A tryptophan in the C-terminal helix marked one edge of the site on this E2 ubiquitin-conjugating enzyme. From there the surface ran across a β-sheet, past several phenylalanines, to the N-terminal helix.

Target: MSTPARRRLMRDFKRLQEDPPVGVSGAPSENNIMQWNAVIFGYAFLYYNCFVFSLGTFKLVIEFSEEYPNKPPTVRFLSKMFHPNVYADGSICLDILQNRWSPTYDVSSILTSIQSLLDEPNPNSPANSQAAQLYQENKREYEKRVSAIVEQSWNDS

Starting binder: DSFAKVFLKHLKRFLKKVKKVVHKLAKNGEISDETAKEILKKIKKIAKHMKKWLYKIKKQDKKND

Computed backbone of the complex, before any changes:
């Protein structure tokens, strides 16, 4: 019944319970350890005014295969996003989920990497060209769009 | 043991940290008392929404049984 992937996921969950990173949360679905629900809270505990704009509550689903941790999971935002590296379907352009995956990464490091990406977009991996353009060329409008998405995350059903 | 229990623990921890930072910034004069009040209102909204979402996820898990 217990597979290597399932045993590793139990370790990942134990680590999240015992040493949770600030601003992320994740756990397996009650009936399926191979599918997790997660939330990333806006990481902008920056000591500046953008702190408020980054208090979003962004919900994710993570799906593992029996090849985990040798293969990365798939990770997708359920919340509507406006970010240079997040596709319209909620999938994420992030190297550690793709060609730079390592079996040493766990769910805690995946979630913290995504949290960091939200604060520091990667210009070399555009997934949303409008968001990427605004981030680089019109920061004021980018922040307006992000603020609206943050508020929407508080009211999603 | 369940997502709801773990999530509520982490949510409470996170919101407590946010409240502490907000109070410190207001005390230091880095944000106005009015801004601090607005952020605390948003924290209440977040808590309410996340509890509603957890109820949905729990309902979904029962269906997928």
């Amino acid at each position: 019944m217990s597979t290597p992937a399932r045993r590793r996921l139990m370790r990942d969950f134990k680590r999240l319970q015992e040493d949770p990173p600030v601003g992320v949360s994740g756990a397996p679905s009650e009936n399926n350890i191979m599918q997790w629900n997660a939330v990333i809270f806006g990481y902008a505990f920056l000591y500046y005014n953008c702190f408020v704009f980054s208090l979003g509550t962004f919900k994710l689903v993570i799906e593992f295969s029996e090849e985990y941790p040798n293969k990365p999971p798939t990770v997708r935002f359920l919340s509507k996003m406006f970010h240079p590296n997040v596709y319209a379907d909620g999938s994420i352009c992030l190297d550690i989920l793709q060609n730079r995956w390592s079996p040493t990464y766990d769910v805690s490091s995946i979630l913290t990497s995504i949290q960091s990406l939200l604060d520091e977009p990667n210009p070399n991996s555009p997934a949303n060209s409008q968001a990427a353009q605004l981030y680089q060329e019109n920061k004021r409008e980018y922040e307006k769009r992000v603020s609206a998405i943050v508020e929407q995350s508080w009211n999603d059903s | 043991d369940s997502f709801a229990k773990v999530f509520l623990k982490h949510l409470k921890r996170f919101l407590k940290k946010v409240k502490k930072v907000v109070h410190k910034l207001a005390k230091n004069g880095e944000i106005s008392d009015e801004t601090a009040k607005e952020i605390l209102k948003k924290i209440k909204k977040i808590a309410k929404h996340m509890k509603k979402w957890l109820y949905k996820i729990k309902k979904q898990d029962k269906k997928n049984d």

All structures and binding effects described here were predicted by computer, not measured in a laboratory.

The 65-residue binder laid two helices across the site. The first brought F7, L11 and F14 against the target's sheet around S25, V39 and F41. The second placed M50 and W53 on the target's V39, and K42, I46 and H49 on its W154. Each round altered the reference, the best design so far, and was compared with it.

In round 1, E30D+I39V was predicted to be harmless, and the starting design remained the reference. Binder position 30, in a loop, had no steady contact with either acid. The smaller valine in the second helix leaned on the target's F53 instead of F51, apparently an even trade of aromatic partners.

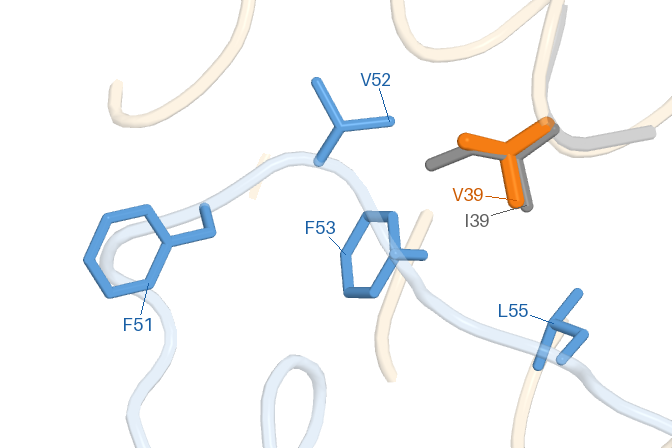
I39V beside target F51, V52, F53 and L55, with the old side chain gray, the new one orange and target residues blue. In every panel, a dashed line is a polar contact in that particular model; the discussion ignores those that don't recur across predictions.

Round 2 tried V18W+D65R, which left predicted binding about level and was not kept. The first-helix tryptophan reached beyond the target's L55 to F45, F51 and S54, but the terminal arginine gave up a hydrogen bond to its N31. Binder H10 also lost a hydrogen bond, so losses may have offset the extra packing.

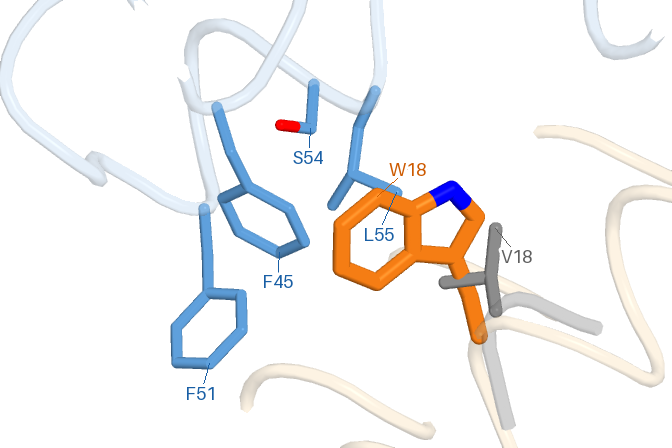
V18W with target F45, F51, S54 and L55.

F14L+I57T, in round 3, was predicted to be harmful, and no reliable pose emerged. Binder F14 had lain against the target's G23, F41 and L55, and I57 against N37. Both replacements offered less nonpolar surface, and either could have been responsible.

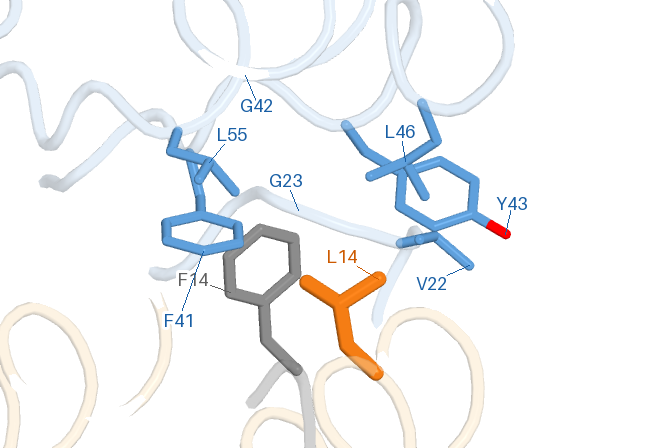
F14L among target V22, G23, F41 and L55.

The fourth round's F7W+M50V was predicted to diminish binding, also without a dependable pose. Both original residues had touched the target's V39. Tryptophan may have crowded the sheet, or valine may have fallen short of it.

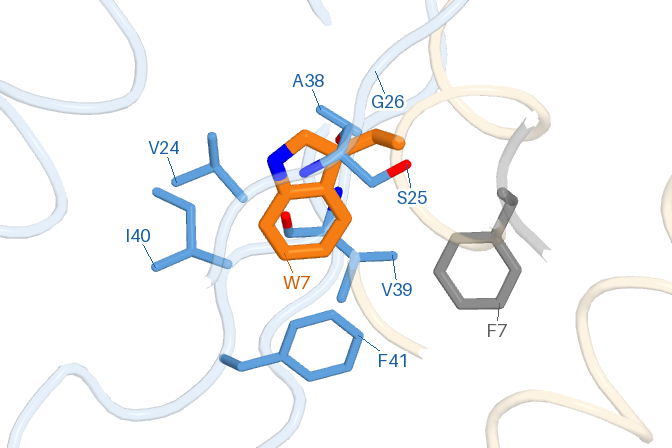
F7W, laid onto the earlier design's pose, with target S25, G26, V39 and F41.

For D1E+F3W+R13M in round 5, the prediction was essentially no change, and the reference stood. Binder residue 1 still only grazed the target. Tryptophan kept the target's A27 but lost N37, while methionine settled on P20, which arginine had merely brushed. Extra bulk near the binder's N terminus brought no evident gain.

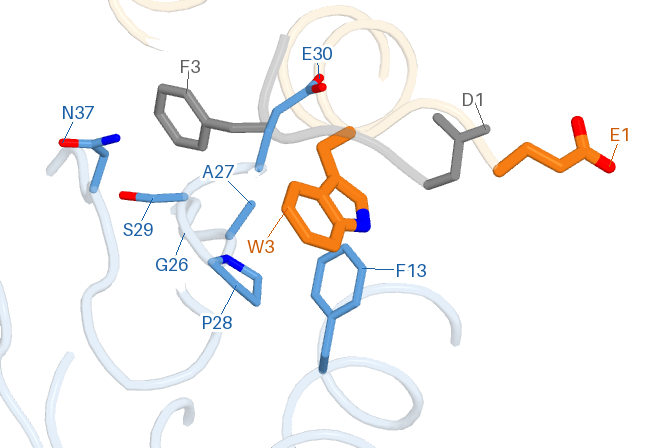
F3W and D1E near target F13, A27, P28 and N37.

Round 6 introduced F3P+M50F, which was predicted to boost binding greatly and became the reference. Proline, easily accommodated in a helix's first turn, sat against the target's A27 and E30. Phenylalanine kept methionine's partners, V39 and T57, and added F41, plausibly covering this hydrophobic part of the sheet more fully. Binder W53 gained the target's N37, although H49 lost its hydrogen bond to K59. Neither change was tested alone, so the credit belonged to the pair.

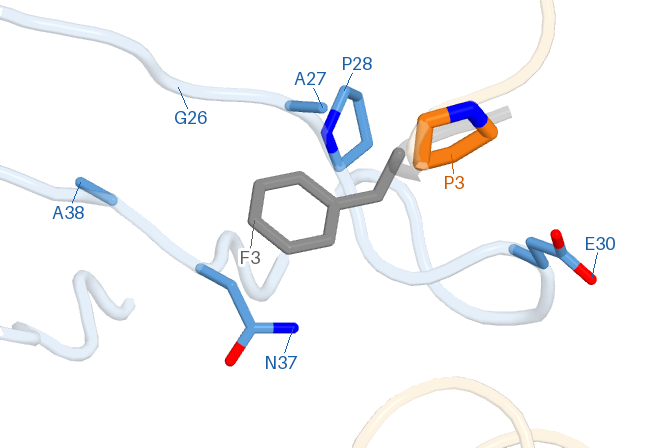
F3P against target A27, P28, E30 and N37.

In round 7, K45R+I46K+F50I was predicted to be very harmful, leaving no credible pose. Binder K45 had made no lasting contact, but I46 had rested on the target's L55 and W154. Putting a charge there while removing the neighboring F50 ring probably spoiled a continuous nonpolar face.

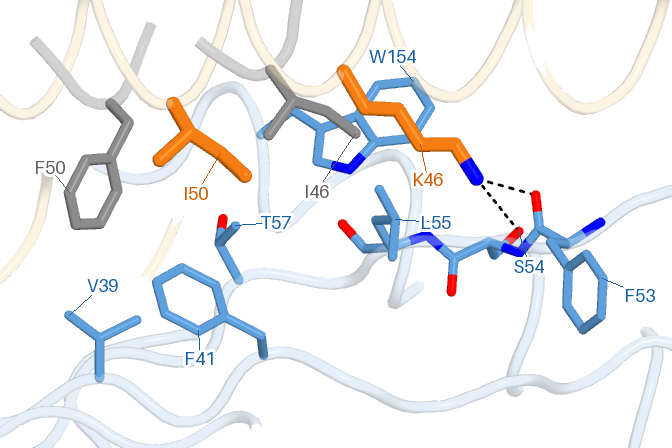
I46K and F50I with target V39, F41, L55, T57 and W154.

D1E+F7M+D65Q came out of round 8 as harmless in the prediction, and was not adopted. Binder F7 had spanned the target's S25–A27 and N37–V39. Methionine covered most of that but missed S25 and N37, while glutamine stayed against N31 and residue 1 remained marginal. A flexible nonpolar chain could stand in for the ring in this combination.

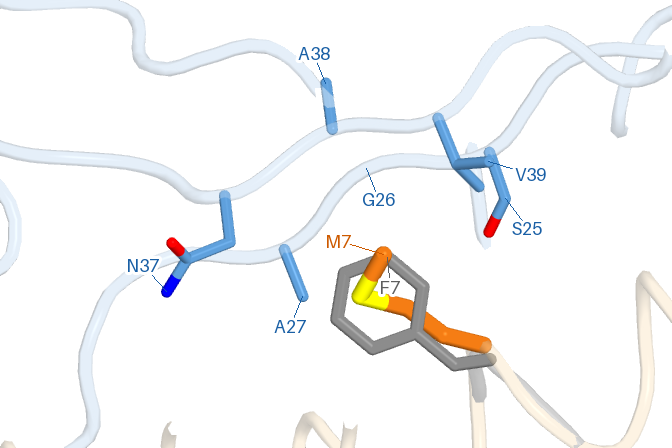
F7M over target S25–A27 and N37–V39.

Round 9 combined P3V+K17F+F50H and was predicted to diminish binding sharply. With no trustworthy pose, only the old contacts offered clues: binder P3 on the target's A27 and E30, K17 on V22, and F50 on V39, F41 and T57. Histidine's polar ring seemed a poor match for that last patch, though the other changes could have contributed.

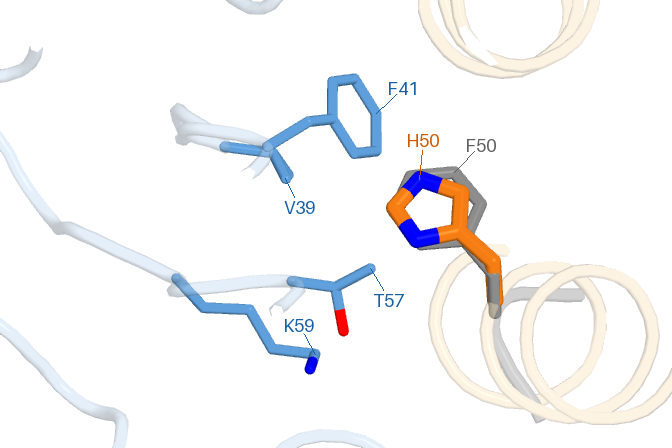
F50H with target V39, F41, T57 and K59.

A large loss of binding was predicted for F14L+D61P in round 10, and the pose was again unresolved. Leucine removed the ring lying on the target's G23 and F41. Binder D61 had hydrogen-bonded to E30 and N31, and proline, lacking both a carboxylate and a backbone NH, could have disturbed those bonds and the helix end.

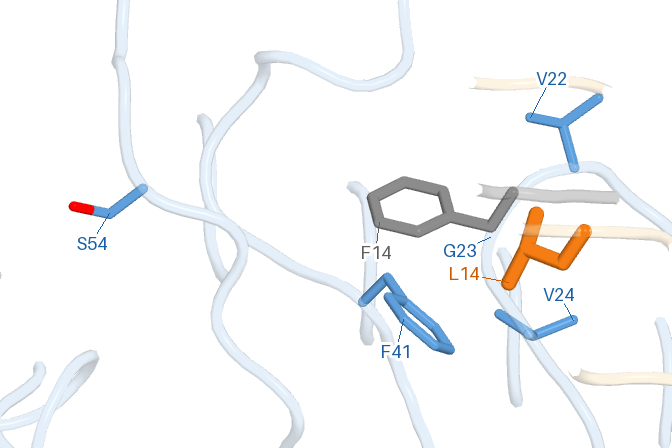
F14L beside target V22, G23, F41 and S54.

Round 11's D1E+I39L was predicted to be harmful. Leucine still met the target's F51, and glutamate still skimmed F13 and Q17, so the contacts did not explain the drop. D1E had appeared in two neutral rounds, which cast some suspicion on the leucine's shape.

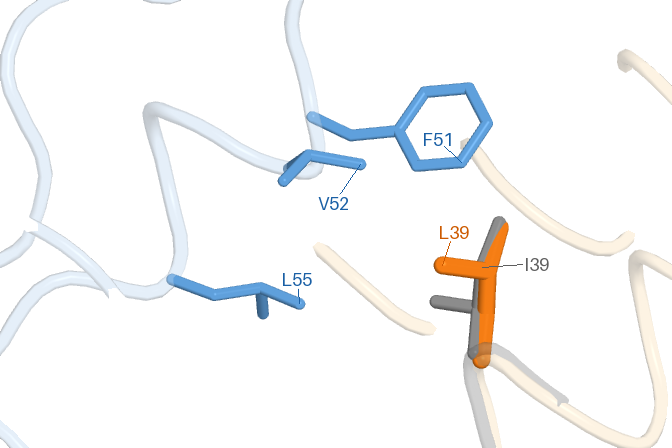
I39L next to target F51, V52 and L55.

With H10N+F14Y+H49N, round 12 was predicted to be helpful, and this design became the reference. Tyrosine kept the ring on the target's G23 and F41, added G42 and S54, and hydrogen-bonded to the S54 backbone. Binder N10 retained the bond to the target's S25 while giving up L16 and P20. Binder N49 kept the bond to N155 and added one to the W154 backbone. Better-placed polar groups may explain the gain, but no single change was isolated.

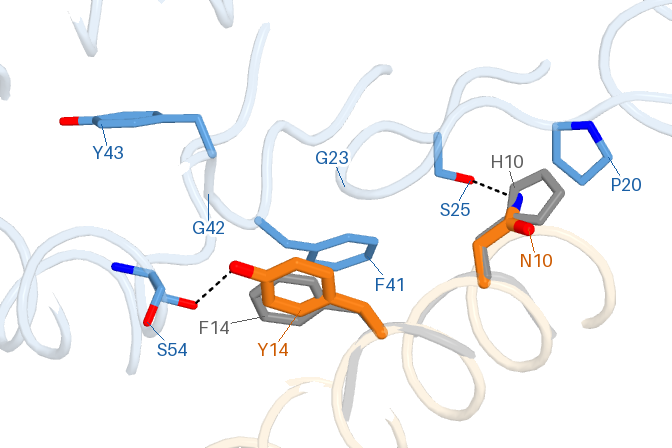
F14Y and H10N with target P20, G23, S25, F41, G42 and S54.

In round 13, F7M+K58I was predicted to diminish binding. Binder position 58 stayed clear of the target. Methionine lost the target's S25 and G26, and binder P3 came away from A27 and E30. The start of the first helix seemed less well seated, although methionine had been tolerated in the earlier background.

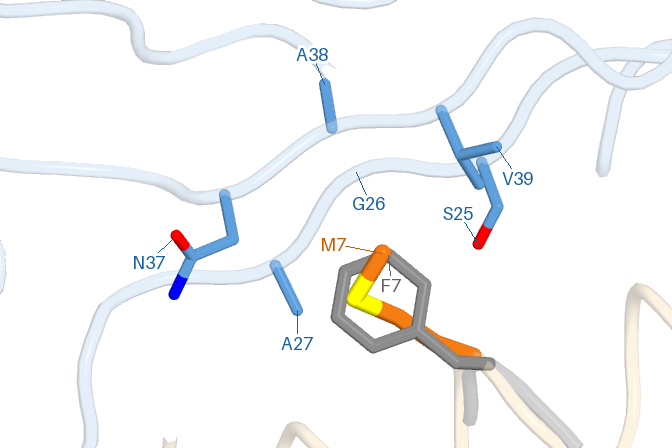
F7M with target S25–A27 and N37–V39.

L11A+V18L+L25M, the changes of round 14, were together predicted to be harmful. Alanine still touched the target's F41, though with less side chain to offer, while L18 met A44 and M25 only grazed F51. Binder N10 lost its hydrogen bond to the target's S25, F7 gained a backbone bond there, and P3 moved from A27 to F13 and P28, suggesting that the first helix had shifted.

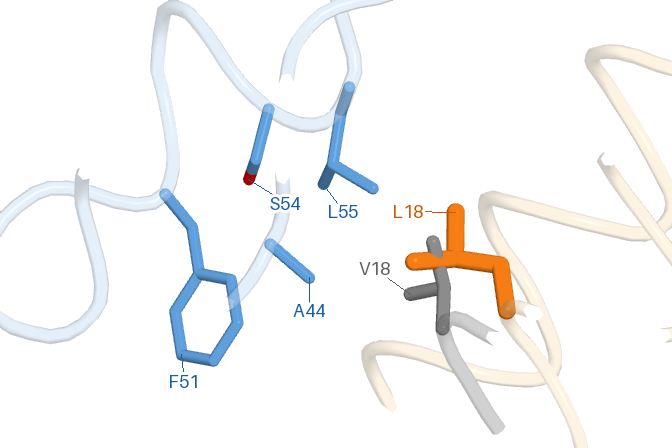
V18L near target A44, F51, S54 and L55.

Round 15 brought K42L+F50H+I57W, predicted to be severely harmful and lacking a convincing pose. Binder K42 had lain along the target's W154 and I57 on N37. Histidine once more replaced the F50 ring over V39 and F41, making it a recurring suspect, though tryptophan might also have been too large at 57.

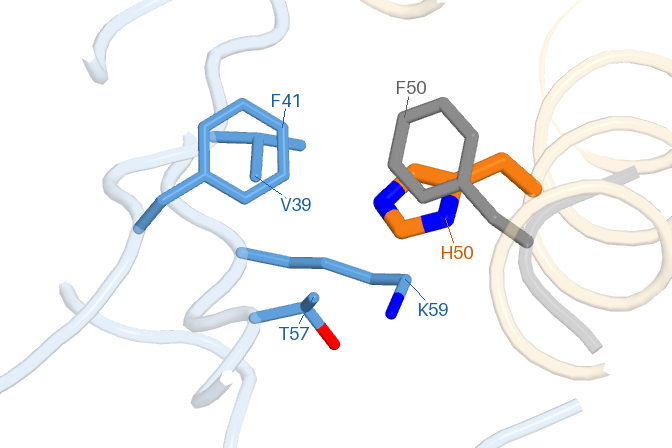
F50H over target V39, F41, T57 and K59.

Predicted binding fell steeply with V6W+F7M in round 16. Tryptophan added the target's L16 to valine's partners, F13 and Q17, but methionine lost N37 and V39. Binder P3, R13 and Y14 also lost packing. The bulky indole may have displaced the helix when the adjacent ring was no longer there to hold it.

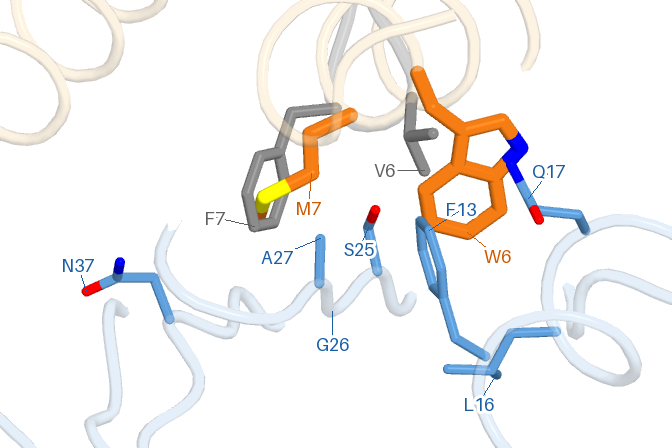
F7M and V6W with target F13, L16, Q17, S25, A27 and N37.

In round 17, F7I+F50L+D61E was predicted to diminish binding heavily. Isoleucine reached only the target's S25 and A27, and leucine made just glancing contact with V39, F41 and K59, so both helices appeared to loosen from the sheet. Glutamate lost the hydrogen bonds to the target's E30 and N31 while remaining near E30's negative charge.

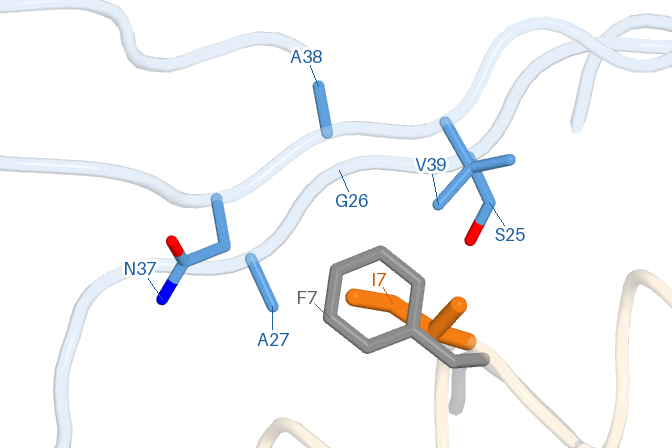
F7I above target S25–A27 and N37–V39.

V6W+I57L was predicted to be harmful in round 18. Tryptophan added the target's L16 and P20 and a hydrogen bond to the G26 backbone, and leucine kept N37. Yet binder P3, V21 and W53 lost their respective contacts with A27, F45 and N37. The larger residue may have gained local contacts at the expense of the overall fit.

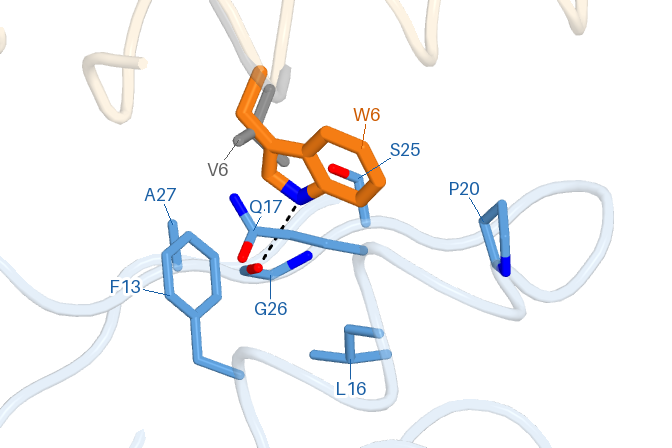
V6W among target F13, L16, Q17, P20 and G26.

The best design overall was that of round 12, carrying F3P+H10N+F14Y+H49N+M50F. It had a confidently modeled interface and was predicted to bind far better than the start.

Final binder: DSPAKVFLKNLKRYLKKVKKVVHKLAKNGEISDETAKEILKKIKKIAKNFKKWLYKIKKQDKKND

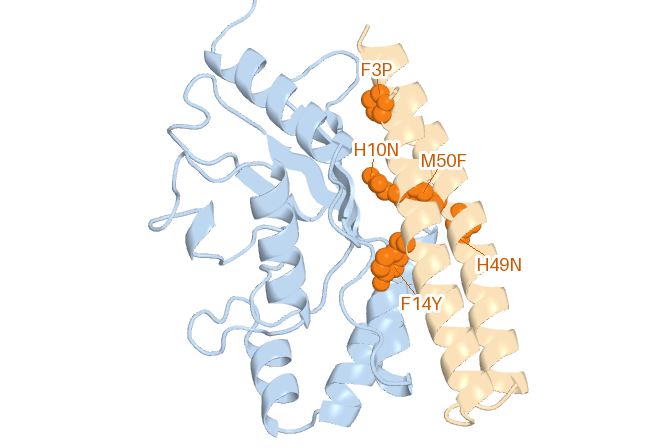
The whole final complex, with the target pale blue, the binder pale orange and side chains that differ from the start as orange spheres.

The predictions favored aromatic rings over the target's sheet: phenylalanine at binder position 7 across S25–A27 and N37–V39, phenylalanine at 50 on V39, F41 and T57, and tyrosine at 14 on G23 and F41, bonded to the S54 backbone. Nonpolar L11, I46 and W53 of the binder completed that face. Around it, the favored design had proline at 3, compact valine at 6, isoleucine at 39 and 57, asparagines at 10 and 49 bonding to the target's S25 and its W154 and N155, and aspartate at 61 bonding to E30 and N31.

The combinations to avoid, by these predictions, included those with leucine at binder position 14, valine, isoleucine, leucine or histidine at 50, lysine at 46, or tryptophan at 6, and most that replaced F7. Since changes always came in groups, the best-supported lessons were the repeated ones: keep the central rings, and do not expect added bulk around them to help.